Interviewer: The target is an antirestriction protein from an unclassified Paraburkholderia, possibly just one domain of it.

Target sequence: MARKKPAGIVAKLVPESRRLRFLPKMLGKFLWPVAENLVYSCAAKLSPEYAHGAWNFYELSNGSFYLAPRAPERMTLRIEGNQFDSTMSADAAGITISLFVLNRLIWTIHEQGGNYDPQVEQYYALREYAKQHAEGGLILRAID

Starting minibinder, 75 residues: DYQPYSMVASLNGKEIPASDLTESEEQKKEYQKLLNELISSKDEKEKEKILEELFKLLAEAAESYAKKHGIKLSQ

The predicted pose of the binder on its target:
Amino acid sequence: MARKKPAGIVAKLVPESRRLRFLPKMLGKFLWPVAENLVYSCAAKLSPEYAHGAWNFYELSNGSFYLAPRAPERMTLRIEGNQFDSTMSADAAGITISLFVLNRLIWTIHEQGGNYDPQVEQYYALREYAKQHAEGGLILRAID
Amino acid sequence: DYQPYSMVASLNGKEIPASDLTESEEQKKEYQKLLNELISSKDEKEKEKILEELFKLLAEAAESYAKKHGIKLSQ
């Protein structure tokens, strides 16, 4: 028996000892403060019941990343532009919010004439992970 | 305690985002102004100065926040 299927994309929880250096690692020393701010503002905008709390950081084996709230266990996202109103796990909501954040960063960098290619790569790498996720259908509808 | 490569203060095991640390309208305006300048600047030296100002603002905000809310700083 020998043939193994290619492994899927693996998400690894970033340990507490590495949290402070993680976003600078993924986004560089200038972009990460903007990205972190967008995570909280997007979460509040997309989830009316969002309350501040701790977030987990996840590094993907394909080079991307996402952040997800540790609580609550499930979140409702409402996205009027996409006519989306559904409840999903905090993990799936985190992926969705992170995709919105990366998209906002791409757009903002583009408006400033900067090089957004790394963020486009991160966006599509995270989107590939979303396709294999158990709630991938919800995630992909939310960002449609 | 505030660390140079995070905009989230860890106070008594709670993560307090920078947007919450900056409580006054003056602090909130300056915070957003610095973020906007950071992404719009095209000069790396200018970006480094902006980042330094940002961390100074957040360190001061974290100290004021902890003092005002009677929070013991971790570490």
């Amino acid at each position: 028996m020998a043939r193994k299927k290619p492994a899927g994309i693996v998400a690894k929880l970033v340990p507490e000892s590495r949290r402070l250096r993680f976003l600078p690692k993924m986004l560089g020393k200038f972009l990460w403060p903007v990205a972190e701010n967008l995570v909280y503002s997007c979460a509040a905008k997309l989830s009316p019941e969002y309350a501040h709390g701790a977030w987990n950081f996840y590094e993907l084996s394909n080079g991307s990343f996402y952040l997800a709230p540790r609580a609550p266990e499930r979140m409702t996202l409402r996205i009027e532009g996409n006519q989306f109103d559904s409840t999903m796990s905090a993990d799936a909501a985190g992926i969705t919010i992170s995709l919105f954040v990366l998209n906002r960063l791409i757009w903002t960098i583009h408006e400033q004439g900067g090089n957004y290619d790394p963020q486009v790569e991160q966006y599509y790498a995270l989107r590939e992970y979303a396709k294999q996720h158990a709630e991938g259908g919800l995630i992909l509808r939310a960002i449609d | 305690d505030y660390q140079p490569y995070s905009m989230v203060a860890s106070l008594n095991g709670k993560e307090i985002p920078a947007s919450d640390l900056t409580e006054s309208e003056e602090q909130k305006k300056e915070y957003q102004k610095l973020l906007n300048e950071l992404i719009s600047s095209k000069d790396e030296k200018e970006k480094e100065k902006i980042l330094e100002e940002l961390f100074k603002l957040l360190a001061e905000a974290a100290e004021s926040y902890a003092k005002k809310h009677g929070i013991k700083l971790s570490q």

How does this design sit on the target?

Designer: All structures and outcomes here are computed predictions, and none comes from an assay. The binder's two helices cover a largely hydrophobic patch. Its Leu35, Leu38 and Ile39 lie across the target's Phe30, Pro33 and Val34, while its Glu44, Lys47, Glu48 and Leu51 surround Phe30. In an early binder loop, Met7 rests against the target's Trp32, Pro33 and Glu36. Polar links include a hydrogen bond from binder Tyr31 to target Asn37 and a salt bridge from binder Glu48 to target Lys29.

Interviewer: What does Lys14Asn + Ser41Thr do to the binder?

Designer: Computed binding goes up, so this becomes the baseline, the best design so far. Neither position, 14 in a strand or 41 in a loop, holds steady contact with the target before or after. Binder Ile39 gains contact with target Gln112, so the benefit may be indirect, and neither substitution can be credited alone.

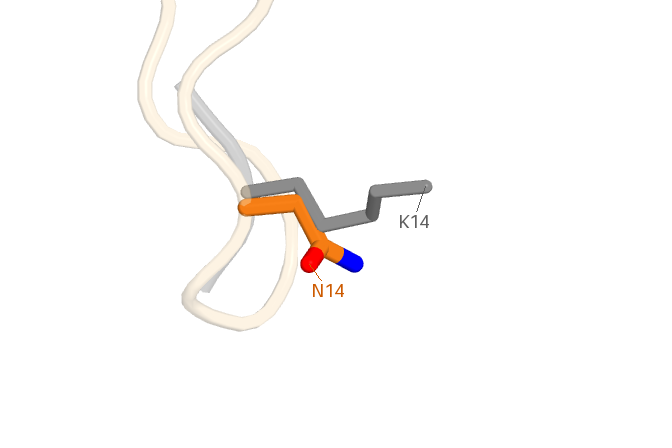
Lys14Asn is shown with the old side chain gray and the new one orange; target residues, blue in these close-ups, are too distant to appear. These views use one predicted model apiece and draw its polar contacts as dashes; the text follows the consensus of the predictions, so the two can differ.

Interviewer: And Met7Ile + Lys42Pro + Glu44Phe?

Designer: That variant is predicted to bind far worse, with no reliable placement on the target. In the baseline, Met7 lies against target Glu36 and shares a backbone hydrogen bond with it, Lys42 grazes target Gln112, and Glu44 meets target Phe30. Branching at 7, a stiffened loop at 42 or a ring at 44 could each be responsible.

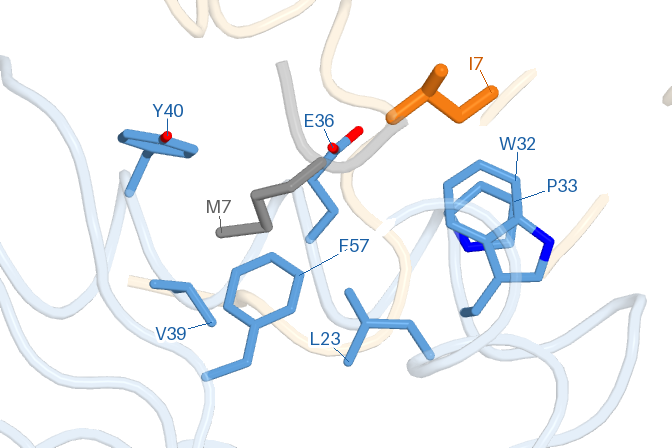
Met7Ile is overlaid on the earlier pose, near target Trp32, Pro33 and Glu36.

Interviewer: What about Tyr5Trp?

Designer: Computed binding is essentially unchanged, and Tyr5 stays. This loop tyrosine only brushes the target's Leu20 and Trp32, whereas the larger tryptophan settles against both. Binder Glu48 also comes to rest against target Lys29, yet the added contact brings no predicted advantage.

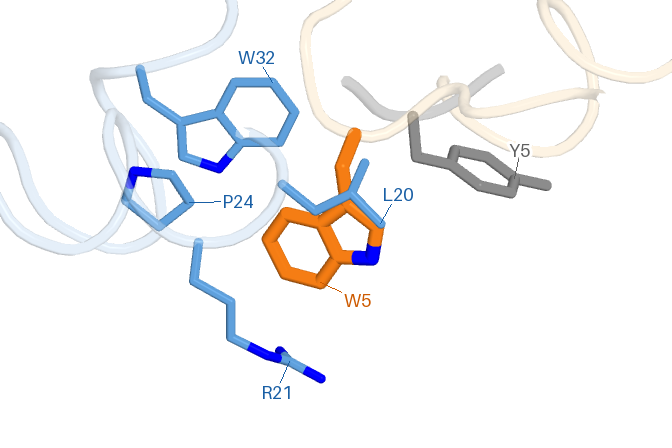
Tyr5Trp appears with target Leu20, Arg21, Pro24 and Trp32.

Interviewer: How does Ser6Trp + Glu44Trp fare?

Designer: It underperforms the baseline in silico. Loop residue 6 trades contact with target Leu20 for Leu23, Trp32 and Phe57. On the second helix, Trp44 touches target Phe30 as the glutamate does, and binder Glu48 gains contact with target Lys29. Those look like sensible hydrophobic pairings, so the contacts don't explain the drop.

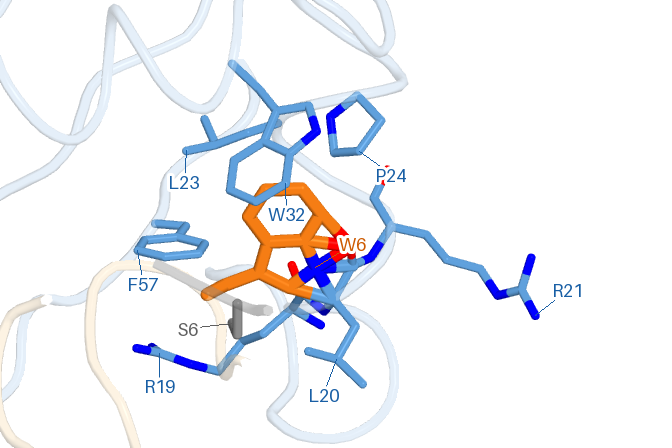
Ser6Trp is shown among target Leu20, Leu23, Trp32 and Phe57.

Interviewer: Take Leu38Gln + Ile39Leu, on the first helix.

Designer: The pair is expected to hurt. Gln38 still touches target Phe30 and hydrogen-bonds to its backbone, but gives up the leucine's contact with Pro33. Leu39 keeps target Val34 while losing Thr108 and Gln112. The new hydrogen bond apparently doesn't make up for the lost packing.

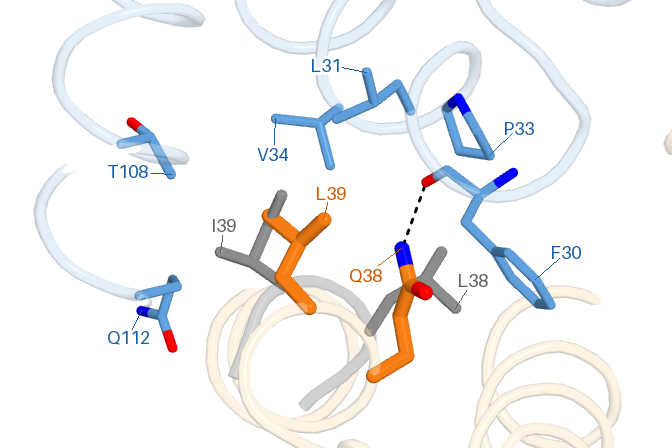
Leu38Gln and Ile39Leu face target Phe30, Pro33, Val34, Thr108 and Gln112.

Interviewer: What happens with Asp20Thr + Glu44Ala + Leu51Phe?

Designer: Computed binding goes down sharply, and no dependable pose emerges. In the baseline, loop residue Asp20 meets target His52, Glu44 meets target Phe30, and Leu51 touches both Lys29 and Phe30. Shrinking one neighbour of that ring while enlarging another may spoil its fit, though the change at 20 could matter too.

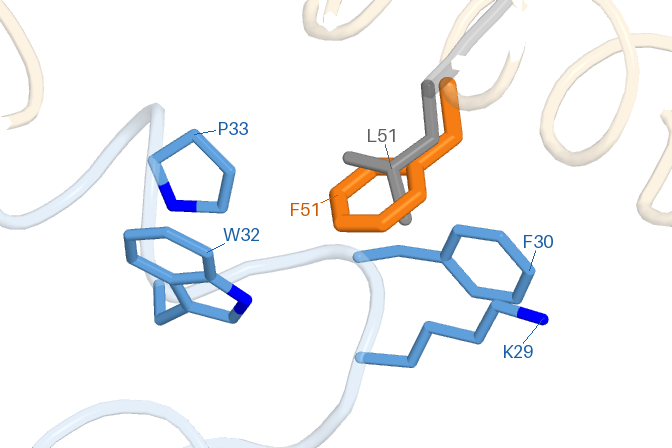
Leu51Phe is drawn beside target Lys29, Phe30, Trp32 and Pro33.

Interviewer: And Leu38Ala by itself?

Designer: It is predicted to destabilize the complex severely, leaving the binder's position uncertain. Leu38 spans the target's Phe30 and Pro33, and alanine's methyl group probably cannot fill that space. With only one substitution, the loss can be assigned to this position.

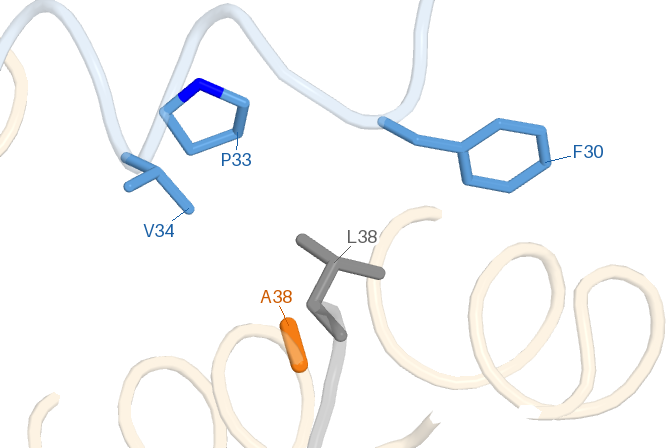
Leu38Ala is shown opposite target Phe30, Pro33 and Val34.

Interviewer: Where does Tyr5Val + Lys47Phe + Leu51Met lead?

Designer: To a design that badly underperforms in silico and has no trustworthy pose. Baseline Tyr5 lightly touches target Leu20 and Trp32, while Lys47 and Leu51, on the second helix, both lean on target Phe30. Two of that ring's partners change at once, but this step cannot separate the three effects.

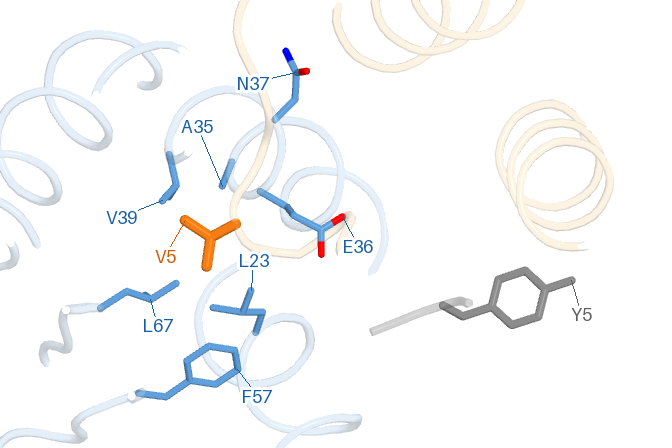
Tyr5Val is superimposed on the earlier pose, with target residues including Leu23, Glu36 and Phe57.

Interviewer: What if Lys47Phe is the only substitution?

Designer: It too is predicted to bind much worse, again without a settled pose, so it could account for the previous step by itself. Lysine can lay its flexible carbon chain against target Phe30 and leave its charge in water. A rigid ring may not fit there, however attractive an aromatic pairing seems.

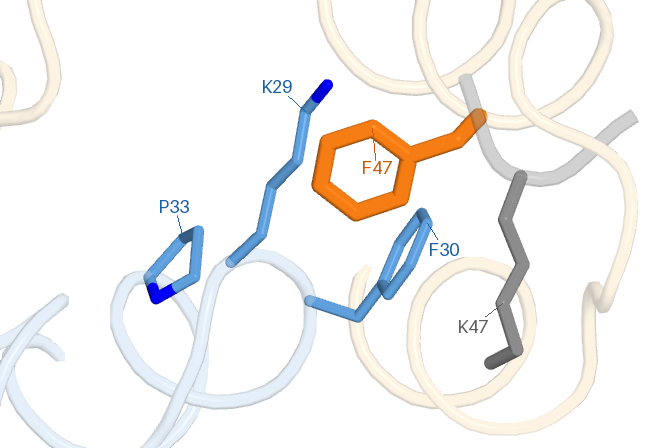
Lys47Phe appears next to target Lys29, Phe30 and Pro33.

Interviewer: How about Asp20Asn + Leu38Glu?

Designer: That combination is expected to hurt greatly, and the binder cannot be placed reliably. Asn20 removes a charge beside target His52, while Glu38 introduces one where leucine covers target Phe30 and Pro33. Burying a carboxylate is costly, and the alanine result makes 38 my suspect, though neither substitution is isolated.

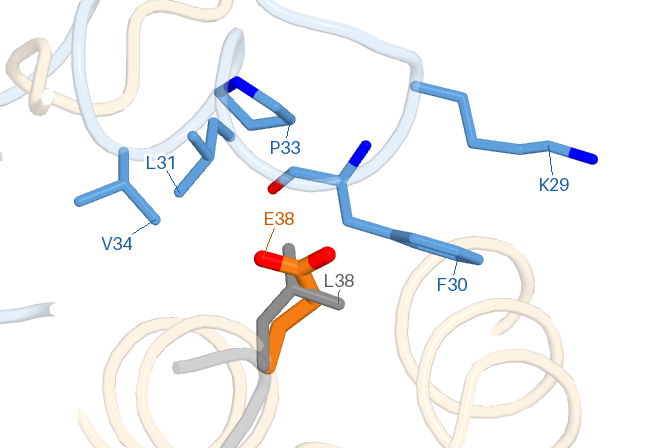
Leu38Glu is laid over the earlier pose, near target Phe30, Pro33 and Val34.

Interviewer: What comes of Tyr2Lys + Gln3Asp + Ser10Asn?

Designer: It outperforms the baseline in silico and replaces it. Loop position 2 and strand position 10 have no lasting target contact either way, and Asp3 loses the glutamine's contact with target Leu20. Elsewhere, binder Tyr5 settles against target Trp32 and binder Tyr31 regains its hydrogen bond to target Asn37, while binder Glu15 loses a salt bridge to target Arg19. A small repositioning may explain the gain, which belongs to the trio together.

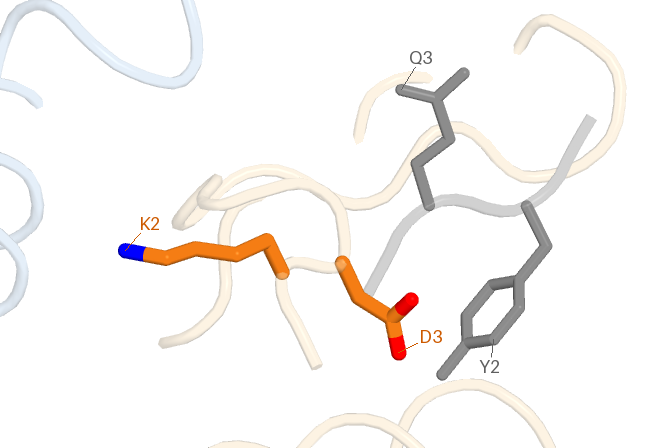
Tyr2Lys and Gln3Asp are shown with the old binder overlaid on the new pose and no target residue near enough to draw.

Interviewer: And Pro17His + Ile39Asn?

Designer: Computed binding goes down steeply, with no credible pose. Pro17, in the second strand, only skims target His52, but Ile39 reaches target Leu31, Val34, Thr108 and Gln112. A smaller, polar asparagine probably suits that site poorly, although replacing the proline could also disturb the binder's shape.

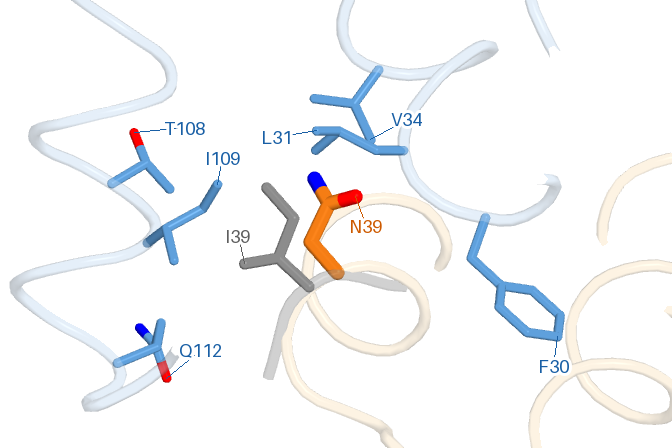
Ile39Asn is placed on the earlier pose among target Leu31, Val34, Thr108 and Gln112.

Interviewer: What does Ala61Ile do?

Designer: It is predicted to bind far better and becomes the baseline. Neither alanine nor isoleucine at this second-helix position makes steady contact with the target. Binder Met7 gains contact with target Asn37, and binder Leu38 loses one with target Val34, which hardly explains so large a change. Isoleucine may improve the binder's internal packing, but that is an inference.

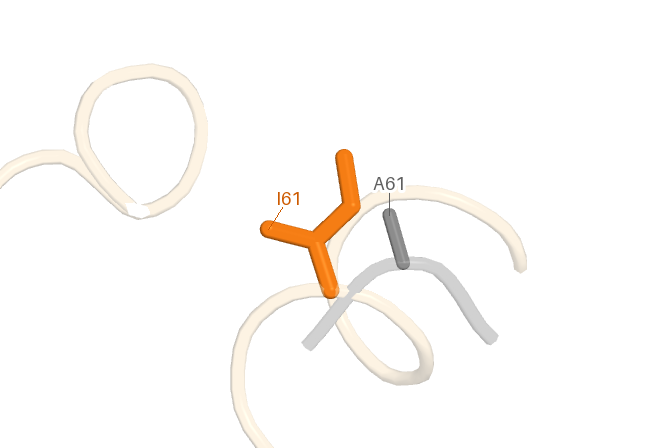
Ala61Ile is shown with no target residue close enough to draw.

Interviewer: How does Met7Val compare?

Designer: It underperforms by a wide margin in silico. Methionine lies along the target's Trp32, Pro33, Glu36 and Asn37, whereas valine just grazes Glu36. The binder's Asn14 and Glu15 pick up contacts with target Gly53, but its Pro4 leaves target Leu20 and its Leu35 leaves target Pro33. The site seems to need a long, flexible side chain, which also fits the earlier variant containing Met7Ile.

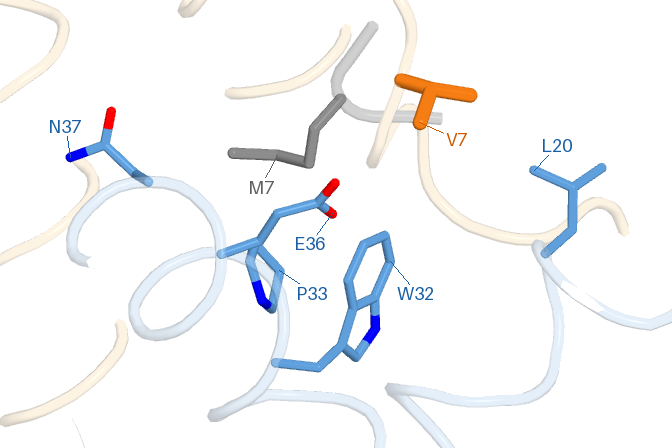
Met7Val appears with target Leu20, Trp32, Pro33, Glu36 and Asn37.

Interviewer: And Ser19Leu?

Designer: Leucine there is predicted to destabilize the complex greatly. Both side chains make only glancing contact with target Asn37, so the interface offers no explanation. Perhaps this binder loop needs a small or polar residue to hold its shape.

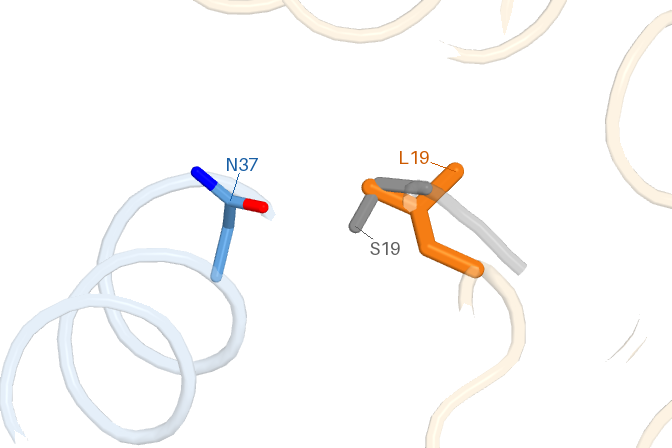
Ser19Leu is drawn near target Asn37.

Interviewer: What about Leu38Ile + Ser40Met + Glu44Tyr?

Designer: It is predicted to bind far worse. Ile38 keeps target Phe30 but loses Pro33. Met40 rests on target Gln112, which serine only brushes, and Tyr44 retains contact with Phe30. Meanwhile, binder Met7 loses target Trp32 and Pro33, and binder Pro4 loses target Leu20. Poorer coverage of the hydrophobic patch is a plausible cause, though no single substitution can be blamed.

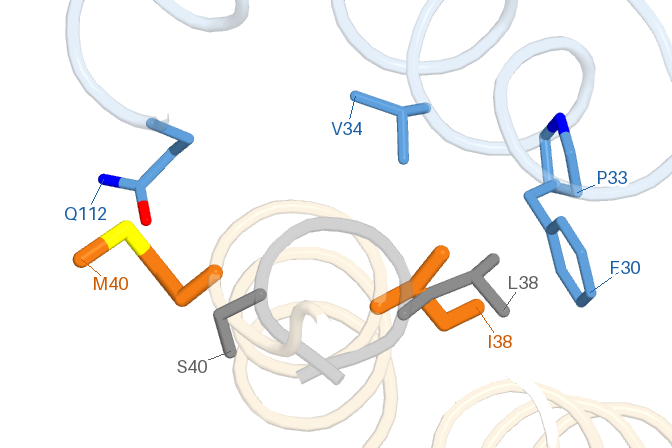
Leu38Ile and Ser40Met are shown with target Phe30, Pro33, Val34 and Gln112.

Interviewer: Which design comes out best overall?

Designer: The one carrying Tyr2Lys + Gln3Asp + Ser10Asn + Lys14Asn + Ser41Thr + Ala61Ile. It is predicted to bind far better than the start, with a confidently modelled interface, although none of those six residues steadily touches the target.

Final sequence: DKDPYSMVANLNGNEIPASDLTESEEQKKEYQKLLNELISTKDEKEKEKILEELFKLLAEIAESYAKKHGIKLSQ

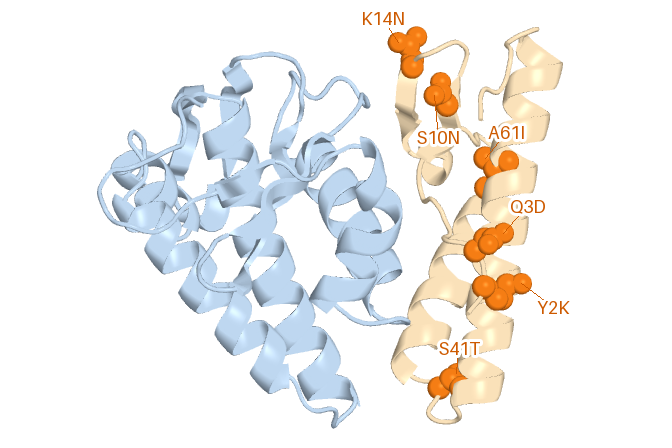
The final complex shows the target in pale blue, the binder in pale orange and the side chains that differ from the start as orange spheres.

Interviewer: So what does this target want from a binder?

Designer: The predictions favor close, nonpolar coverage of its Phe30, Trp32, Pro33 and Val34. On the binder, that means a long, flexible methionine at 7, a full-sized leucine at 38 and lysine rather than phenylalanine at 47, each supported by a single substitution. Ile39 and Leu51 also look worth keeping, though they change only in combinations. The binder's Leu35, Leu54 and Phe55 complete the patch, while its Tyr31, Asp20 and Glu48 make polar links to the target's Asn37, His52 and Lys29, respectively.

The predictions disfavor shortening binder residue 7 or 38, putting leucine at 19 and, less certainly, making 38 or 39 polar. No variant with an added aromatic ring beside target Phe30 improves computed binding. What they favor is preserving the existing contacts and refining the binder around them, most clearly with isoleucine at 61.